The target is a VRR-NUC domain-containing protein.

Target sequence: MKIKSYKCPQCGREYNYANASGLKLCRACGCELDSLTVYSTDDGSTASDQTAETKRENREAEEQEALFVWAEYQSAAHPELNFLYHIPNEGKRSVAYGAALRRQGMKKGVPDLCLPVARGKYHGLYIEMKAGRNKPTVDQQWWLEALERQGFRAVWCSGWERAKEEISEYLKL

Starting minibinder sequence: SKREELRRAFRFVRRLARRFDRKKREALERFLEENKEEALKSGDLKAFLRAFAAEMKKNDVPPALVRVFEEPAQ

Here is the predicted structure of the unmutated complex.
């Protein structure tokens, strides 16, 4: 599948609208996006690219698993950690199963983790997990910003230790 | 108490070890049985957890999980 890219005319930030439409303001600079530059890119679906994608997903899964091992260990002292849960948006699926999940409301880019514990002004915490040098996709970044606008704290973390720090700081609010 | 913290840690690492394949599980459970009495005598939770992490590493446990125990929690 070719992925269309859009570029903010003011600041040059690139966007991907693979499963979203109607974005009106640039999330980086706030300018109106009614004149985005459009160009096509391939998604890099060669065998070596699919192997790299699988390795990236495995590393993220290992970091996420480690976070939950930490959370389980600490839950005796910090019972709020029992509310931390995984939103299972990732993983390889058959075409039919993937289509069924989308019909049931699964949405691309939703963060991996939620801690539904209110603290300070926030209604809860969402975390997008990453490993290594990986960064959020455009869809993932859109969700983080949208959740912030709805009164949640929403961050992305490279590695479980960063996620642990965010959760610990959040619980002190 | 330090003994209660250590006993809780023993139960936790035993439960964690059971998530791994048989070879890793048996090595980690053996380590626990061989080292828990010394850990109770010393009362040193951090030292026990770091030694457990080293055993995990020797047995090819993924590095992300090893790091959970290399830095003492709390």
């Amino acid at each position: 599948m070719k992925i269309k890219s859009y570029k903010c005319p003011q600041c040059g930030r690139e966007y991907n609208y693979a499963n979203a439409s109607g974005l009106k303001l640039c999330r980086a600079c706030g300018c109106e996006l009614d004149s985005l530059t459009v160009y096509s890119t391939d998604d890099g679906s060669t065998a070596s690219d699919q192997t790299a994608e699988t390795k990236r997903e495995n590393r993220e899964a290992e970091e996420q698993e480690a976070l939950f091992v930490w959370a389980e260990y600490q839950s005796a002292a910090h019972p709020e950690l029992n509310f931390l849960y995984h939103i299972p948006n990732e993983g390889k699926r058959s075409v039919a199963y993937g289509a069924a999940l989308r019909r049931q409301g699964m949405k691309k880019g939703v963060p991996d983790l939620c801690l539904p514990v209110a603290r300070g002004k926030y209604h809860g915490l969402y975390i997008e997990m990453k490993a290594g040098r990986n960064k959020p996709t455009v869809d993932q970044q859109w969700w983080l910003e949208a959740l912030e606008r709805q009164g949640f704290r929403a961050v992305w973390c490279s590695g479980w230790e960063r996620a642990k720090e965010e959760i610990s700081e959040y619980l002190k609010l | 108490s330090k003994r209660e913290e250590l006993r809780r840690a023993f139960r936790f690492v035993r439960r964690l070890a059971r998530r791994f394949d048989r070879k890793k599980r048996e090595a980690l459970e053996r380590f626990l049985e061989e080292n828990k009495e010394e850990a109770l005598k010393s009362g040193d939770l951090k030292a026990f957890l770091r030694a457990f992490a080293a055993e995990m590493k020797k047995n090819d446990v993924p590095p992300a999980l090893v790091r959970v125990f290399e830095e003492p929690a709390q």

All structures and outcomes here are computed, not measured, with each effect inferred by comparing predicted interfaces.

## Mutant 1: R15A

Problem: Would R15A be predicted to bind less well than the starting design, our first baseline?

Solution: No, about as well. Arg15, in binder helix 1, forms a salt bridge with target Glu72, while alanine makes no lasting contact. The bridge seems dispensable, perhaps because binder Arg19 also pairs with Glu72. The baseline stays.

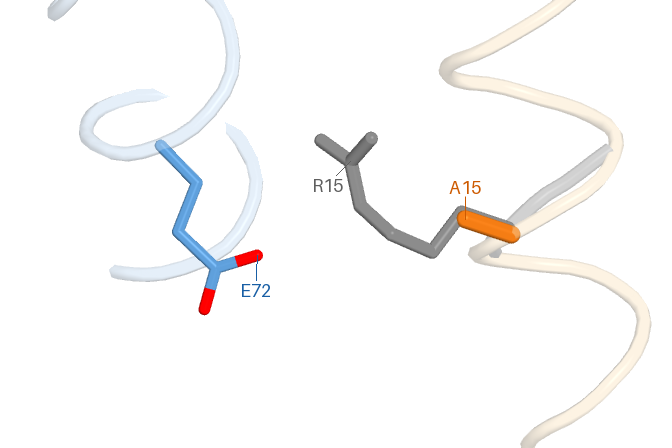
R15A beside target Glu72, with the old side chain gray, the new one orange and target residues blue. Dashes in these pictures mark polar contacts in a single prediction; the text follows the consensus of the predictions, so the two can differ.

## Mutant 2: R8K

Problem: What does R8K do to predicted binding?

Solution: Nothing notable. Arg8, in binder helix 1, rests against target Ala76. Lysine keeps the charge but loses that contact, which apparently contributes little. Arg8 stays.

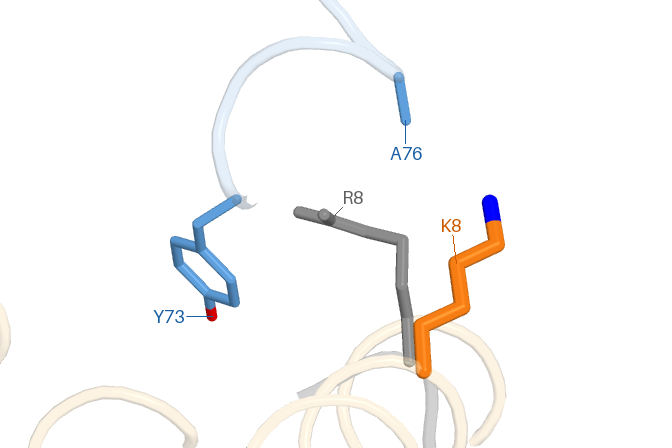
R8K with target Tyr73 and Ala76.

## Mutant 3: A64Q

Problem: Would A64Q make the binder better?

Solution: Probably not; the prediction is worse. Ala64, in binder helix 4, lies against target Glu62 and Glu63, and its backbone hydrogen-bonds to target Trp160. Glutamine keeps that bond and adds one to Glu62, but trades Glu63 for target Ala66. Binder Pro62, Leu65 and Arg67 each give up a contact, though Leu65 gains target Val69. The longer side chain may unsettle a close fit, and it is dropped.

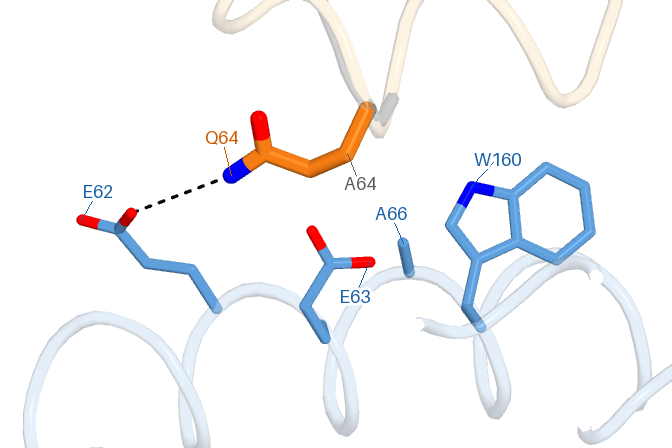
A64Q with target Glu62, Glu63, Ala66 and Trp160, the old binder overlaid on the new pose.

## Mutant 4: R67H/V68Y

Problem: We need a binder at least as good as the baseline. Does R67H/V68Y clear that bar?

Solution: No, it is predicted to fall far short. In binder helix 4, Arg67 forms salt bridges with target Glu63 and Glu161, while Val68 nestles among target Ala66, Trp70 and Trp160. The mutant cannot be placed reliably on the target, so contacts offer no explanation. Tyrosine may be too bulky, but the mutations cannot be judged separately. Neither is kept.

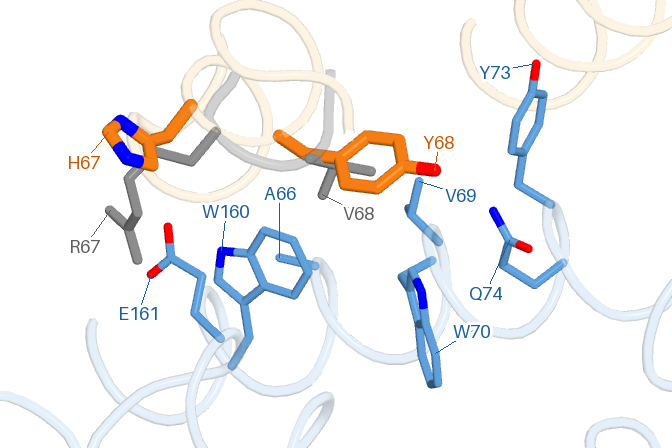
R67H/V68Y with target Ala66, Val69, Trp70, Tyr73, Gln74, Trp160 and Glu161.

## Mutant 5: L16I

Problem: Would L16I be expected to bind less well than the baseline?

Solution: No, about as well. Leucine and isoleucine both touch target Val69 from binder helix 1, and their similar size and hydrophobicity probably make them interchangeable here. Leu16 stays.

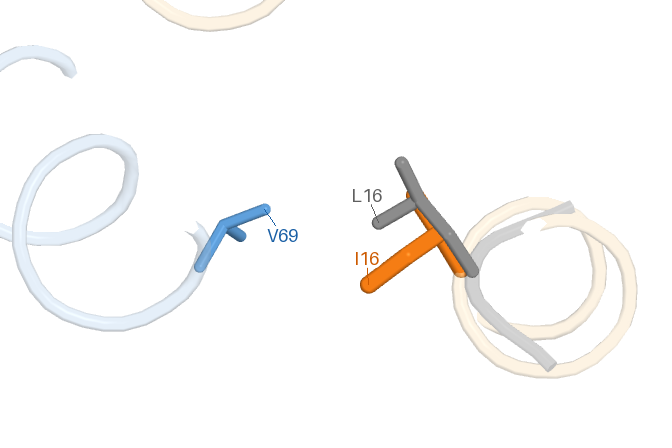
L16I with target Val69.

## Mutant 6: P62Q

Problem: What does P62Q do to modelled binding?

Solution: It strengthens it. Pro62, in the binder loop before helix 4, leans on target Glu62. Glutamine keeps that contact and hydrogen-bonds to the Glu62 backbone, which proline, lacking a donor, cannot do. This plausibly explains the gain, although binder Leu65 also shifts from target Glu65 and Ala66 to Val69, and binder Arg67 leaves target Trp160. P62Q joins the baseline.

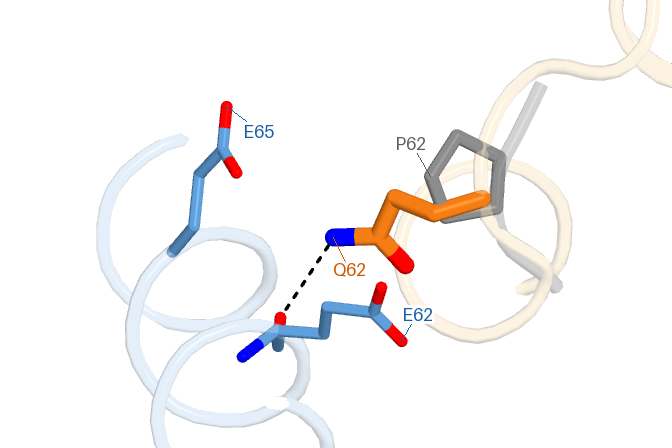
P62Q with target Glu62 and Glu65.

## Mutant 7: R67E

Problem: Would R67E improve the binder?

Solution: Probably not; it looks worse in the prediction. Binder Arg67 loses its salt bridges to target Glu63 and Glu161. Glutamate instead touches and hydrogen-bonds to target Trp160, while the backbone bond from binder Ala64 to Trp160 disappears. A negative charge is probably unwelcome near these acidic residues. Arg67 stays.

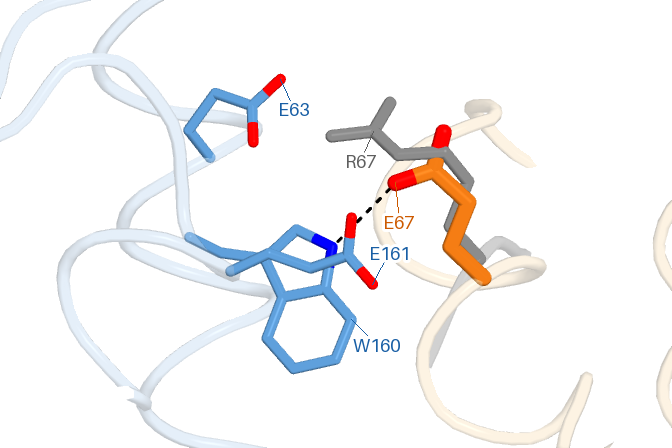
R67E with target Glu63, Trp160 and Glu161.

## Mutant 8: L16V/L65F

Problem: Is L16V/L65F predicted to be at least as good as the baseline?

Solution: No, it falls well short. Binder Leu16 and Leu65, in helices 1 and 4, both meet target Val69. The shorter Val16 only grazes it, while Phe65 spreads across target Glu65, Ala66 and Val69. Binder Gln62 also loses its bond to the target backbone. This mutant alone cannot assign the blame, and both mutations are discarded.

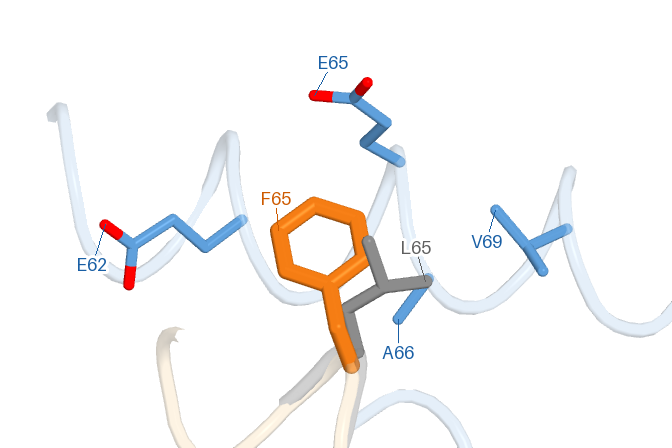
The L65F mutation of this pair, with target Glu62, Glu65, Ala66 and Val69.

## Mutant 9: L65F

Problem: Would L65F alone be predicted to bind less well than the baseline?

Solution: Yes, far less well. Binder Phe65 again extends beyond target Val69 to Glu65 and Ala66. Binder Gln62 again loses its hydrogen bond, and binder Phe69 loses target Val69. The ring seems to displace its neighbours, and it could account for the previous result without L16V. Leu65 stays.

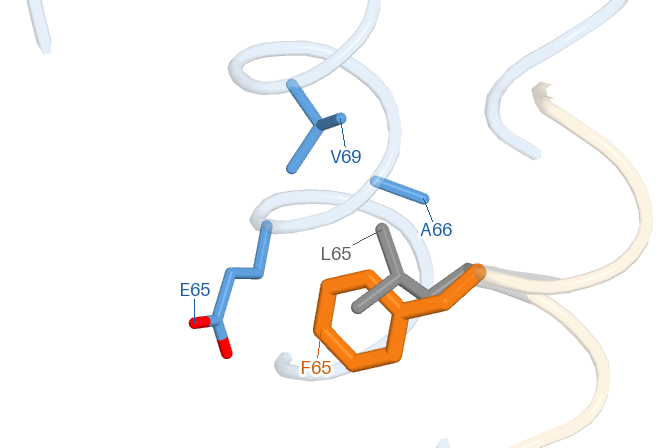
L65F with target Glu65, Ala66 and Val69.

## Mutant 10: R19N/V68L

Problem: How does R19N/V68L affect predicted binding?

Solution: It weakens it sharply. Arg19, in binder helix 1, pairs with target Glu65 and Glu72 in this baseline, whereas neutral asparagine holds no contact. Binder Leu68 retains target Trp70 and Trp160 but swaps Ala66 for Val69. Binder Ala64 loses its bond to Trp160, and binder Phe69 loses Val69. Lost charge pairing, a poorer fit or both could be responsible. The baseline stands.

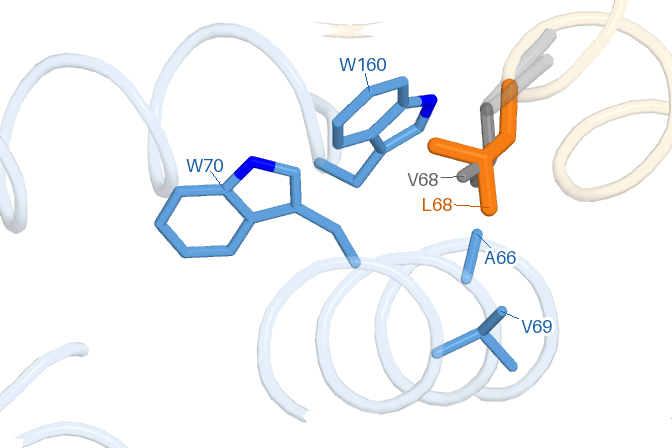
The V68L mutation of this pair, with target Ala66, Val69, Trp70 and Trp160.

## Mutant 11: F12Q

Problem: Would F12Q make a better binder?

Solution: Probably not; the prediction is much worse. Phe12, in binder helix 1, covers target Val69, Glu72 and Tyr73. Glutamine still touches Tyr73 and hydrogen-bonds to the Glu72 backbone, but abandons Val69. A polar bond appears to be a poor substitute for broad hydrophobic cover. Phe12 stays.

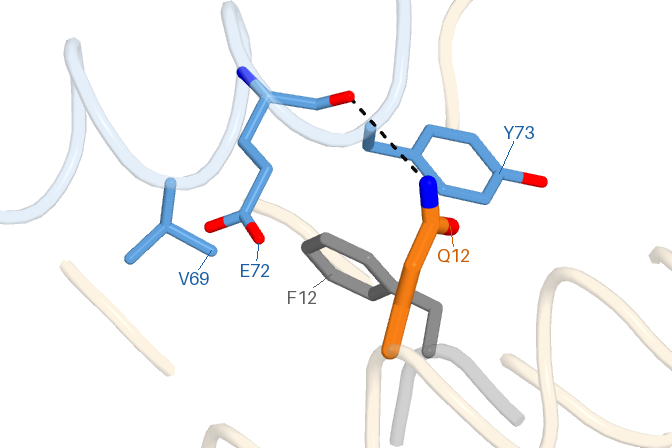
F12Q with target Val69, Glu72 and Tyr73.

## Mutant 12: R8Y

Problem: We want nothing weaker than the baseline in prediction. Does R8Y qualify?

Solution: Yes, and it surpasses it. Binder Arg8 now only brushes target Ala76. Tyrosine settles against target Tyr73 and Ala76 and hydrogen-bonds to the backbone of target Glu72 and Tyr73, while binder Arg67 regains target Trp160. A ring tipped with a hydroxyl seems to use this surface better than arginine or lysine does. R8Y joins the baseline.

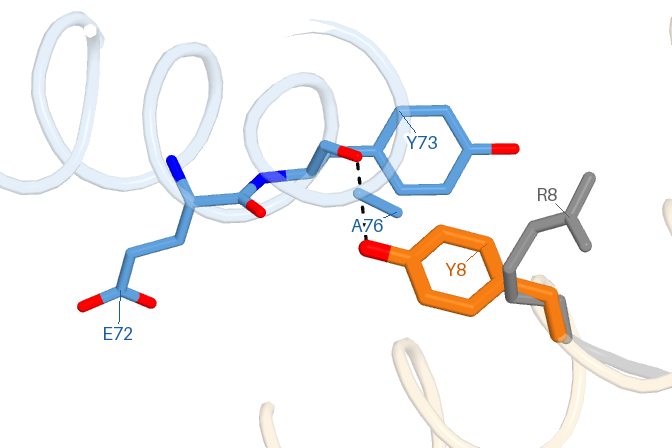
R8Y with target Glu72, Tyr73 and Ala76.

## Mutant 13: R67S

Problem: Would R67S be expected to bind less well than the baseline?

Solution: No, about as well. Binder Ser67 gives up the salt bridges to target Glu63 and Glu161 and hydrogen-bonds to target Trp160. Glutamate made a similar exchange on an earlier baseline and fared worse, suggesting that its negative charge mattered more than the lost bridges. Arg67 stays.

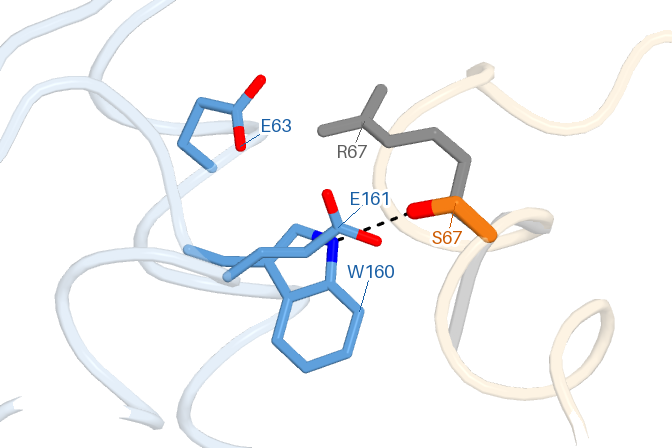
R67S with target Glu63, Trp160 and Glu161.

## Mutant 14: L49F/P72L

Problem: What does L49F/P72L do to computed binding?

Solution: It strengthens it. Leu49, in binder helix 3, hardly reaches target Tyr73, and Pro72, in binder helix 4, has no consistent contact. Phe49 and Leu72 both press against Tyr73, probably burying more of its ring, though neither can be credited alone.

Elsewhere, binder Gln62 moves its hydrogen bond to target Glu65, binder Leu65 regains target Glu65 and Ala66, and binder Ala64 and Arg67 let go of target Trp160. Both mutations join the baseline.

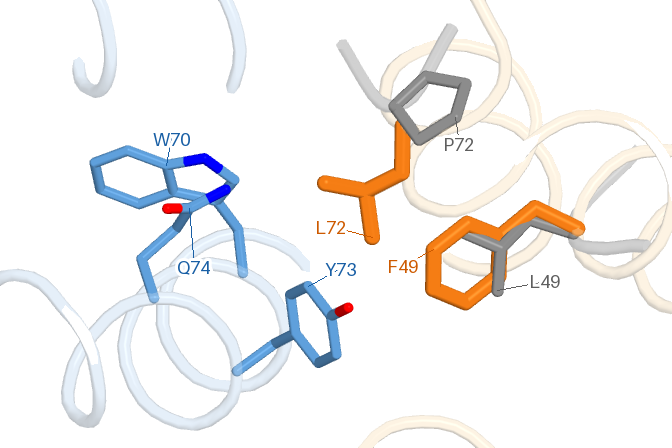
L49F/P72L with target Trp70, Tyr73 and Gln74.

## Mutant 15: A9K

Problem: Would A9K make the binder better?

Solution: Probably not; it looks far worse in the model. Ala9, in binder helix 1, touches target Tyr73. Lysine keeps the contact and adds a hydrogen bond, but binder Tyr8 loses its hold on Tyr73 and binder Phe69 loses target Val69. The long side chain likely crowds this site. Ala9 stays.

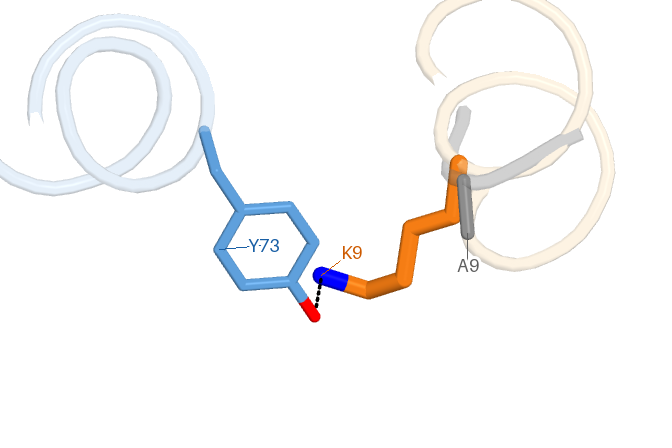
A9K with target Tyr73.

## Mutant 16: F12V/V68M

Problem: Does F12V/V68M at least match the baseline in prediction?

Solution: No, it falls far below. Binder Val12 keeps target Glu72 and Tyr73 but, like glutamine, misses target Val69. Binder Met68 keeps target Trp70 and Trp160 but, like leucine, trades Ala66 for Val69. Both are hydrophobic, so shape probably matters at one or both positions. Neither is kept.

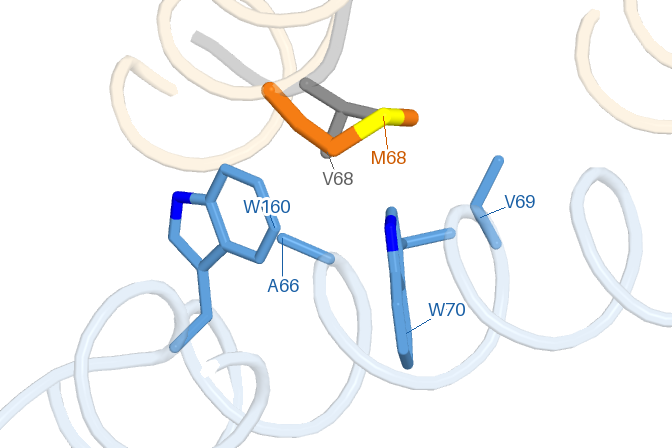
The V68M mutation of this pair, with target Ala66, Val69, Trp70 and Trp160.

## Mutant 17: V68S/L72S

Problem: Would V68S/L72S be predicted to bind less well than the baseline?

Solution: Yes, much less well. Binder Ser68 keeps target Trp160 but loses Ala66 and Trp70, and binder Ser72 no longer holds target Tyr73. Small polar side chains probably leave these hydrophobic surfaces uncovered, though each mutation's share is unknown. The baseline stands.

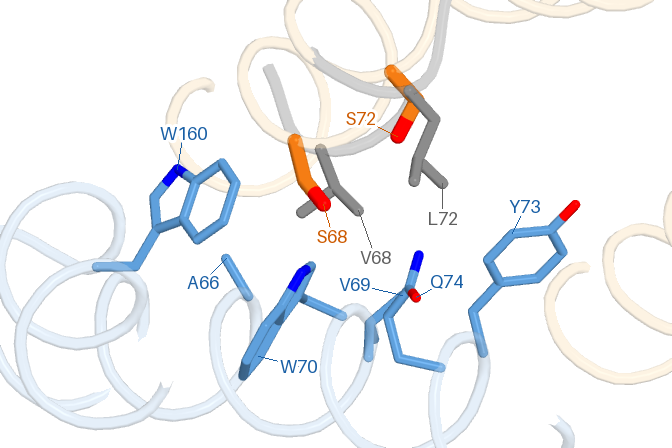
V68S/L72S with target Ala66, Val69, Trp70, Tyr73, Gln74 and Trp160.

## Mutant 18: R67E/V68A

Problem: What does R67E/V68A do to predicted binding?

Solution: It weakens it greatly. Binder Glu67 again exchanges the salt bridges for a hydrogen bond to target Trp160, and binder Ala68 loses target Ala66 and Trp70. Binder Glu71 also ends up near the like-charged target Glu161. R67E alone cost less, hinting that V68A adds to the loss, although the baselines differ. Neither is kept.

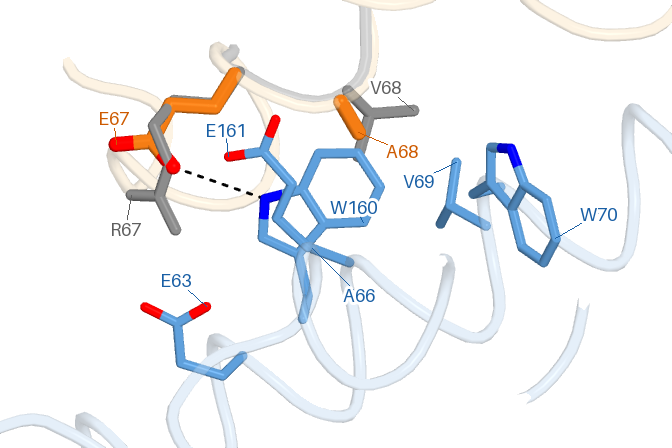
R67E/V68A with target Glu63, Ala66, Val69, Trp70, Trp160 and Glu161.

## What the target wants

The best design carries R8Y/L49F/P62Q/P72L. It is predicted to bind far better than the starting design, with a confidently modelled interface.

Final sequence: SKREELRYAFRFVRRLARRFDRKKREALERFLEENKEEALKSGDLKAFFRAFAAEMKKNDVQPALVRVFEELAQ

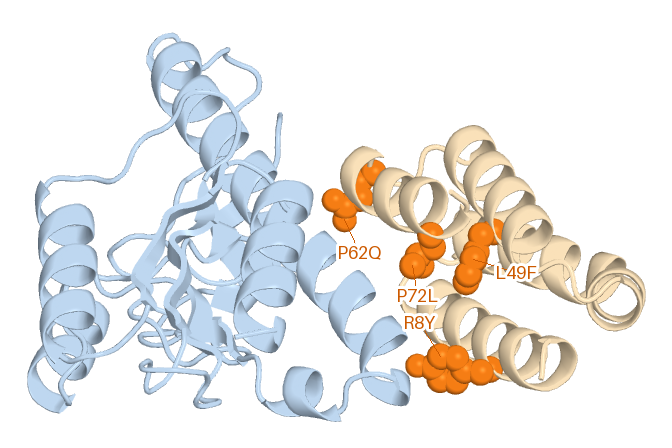
The final complex, with the target pale blue, the binder pale orange and the changed side chains as orange spheres.

The predictions favor aromatic and hydrophobic cover around target Val69 and Tyr73. Binder Phe12 spans both, and Tyr8 adds hydrogen bonds to the target backbone. Binder Phe49 and Leu72, as a pair, further enclose Tyr73, while leucine or isoleucine at binder position 16 meets Val69 alongside binder Leu65 and Phe69.

Against target Ala66, Trp70 and Trp160, they favor keeping binder Val68. Every mutant that replaces it fares far worse, though each also carries another mutation.

Near the target's acidic residues, they favor a hydrogen-bonding glutamine at binder position 62 and arginine or serine at 67. Binder Arg15 appears optional. Binder Arg19 pairs with target Glu72 and binder Glu71 with target Lys164, but neither is tested alone.

They disfavor long side chains in place of binder Ala9 and Ala64, phenylalanine at 65, loss of the ring at 12 and a negative charge at 67. A new hydrogen bond is no guarantee of better predicted binding when it disturbs the surrounding fit.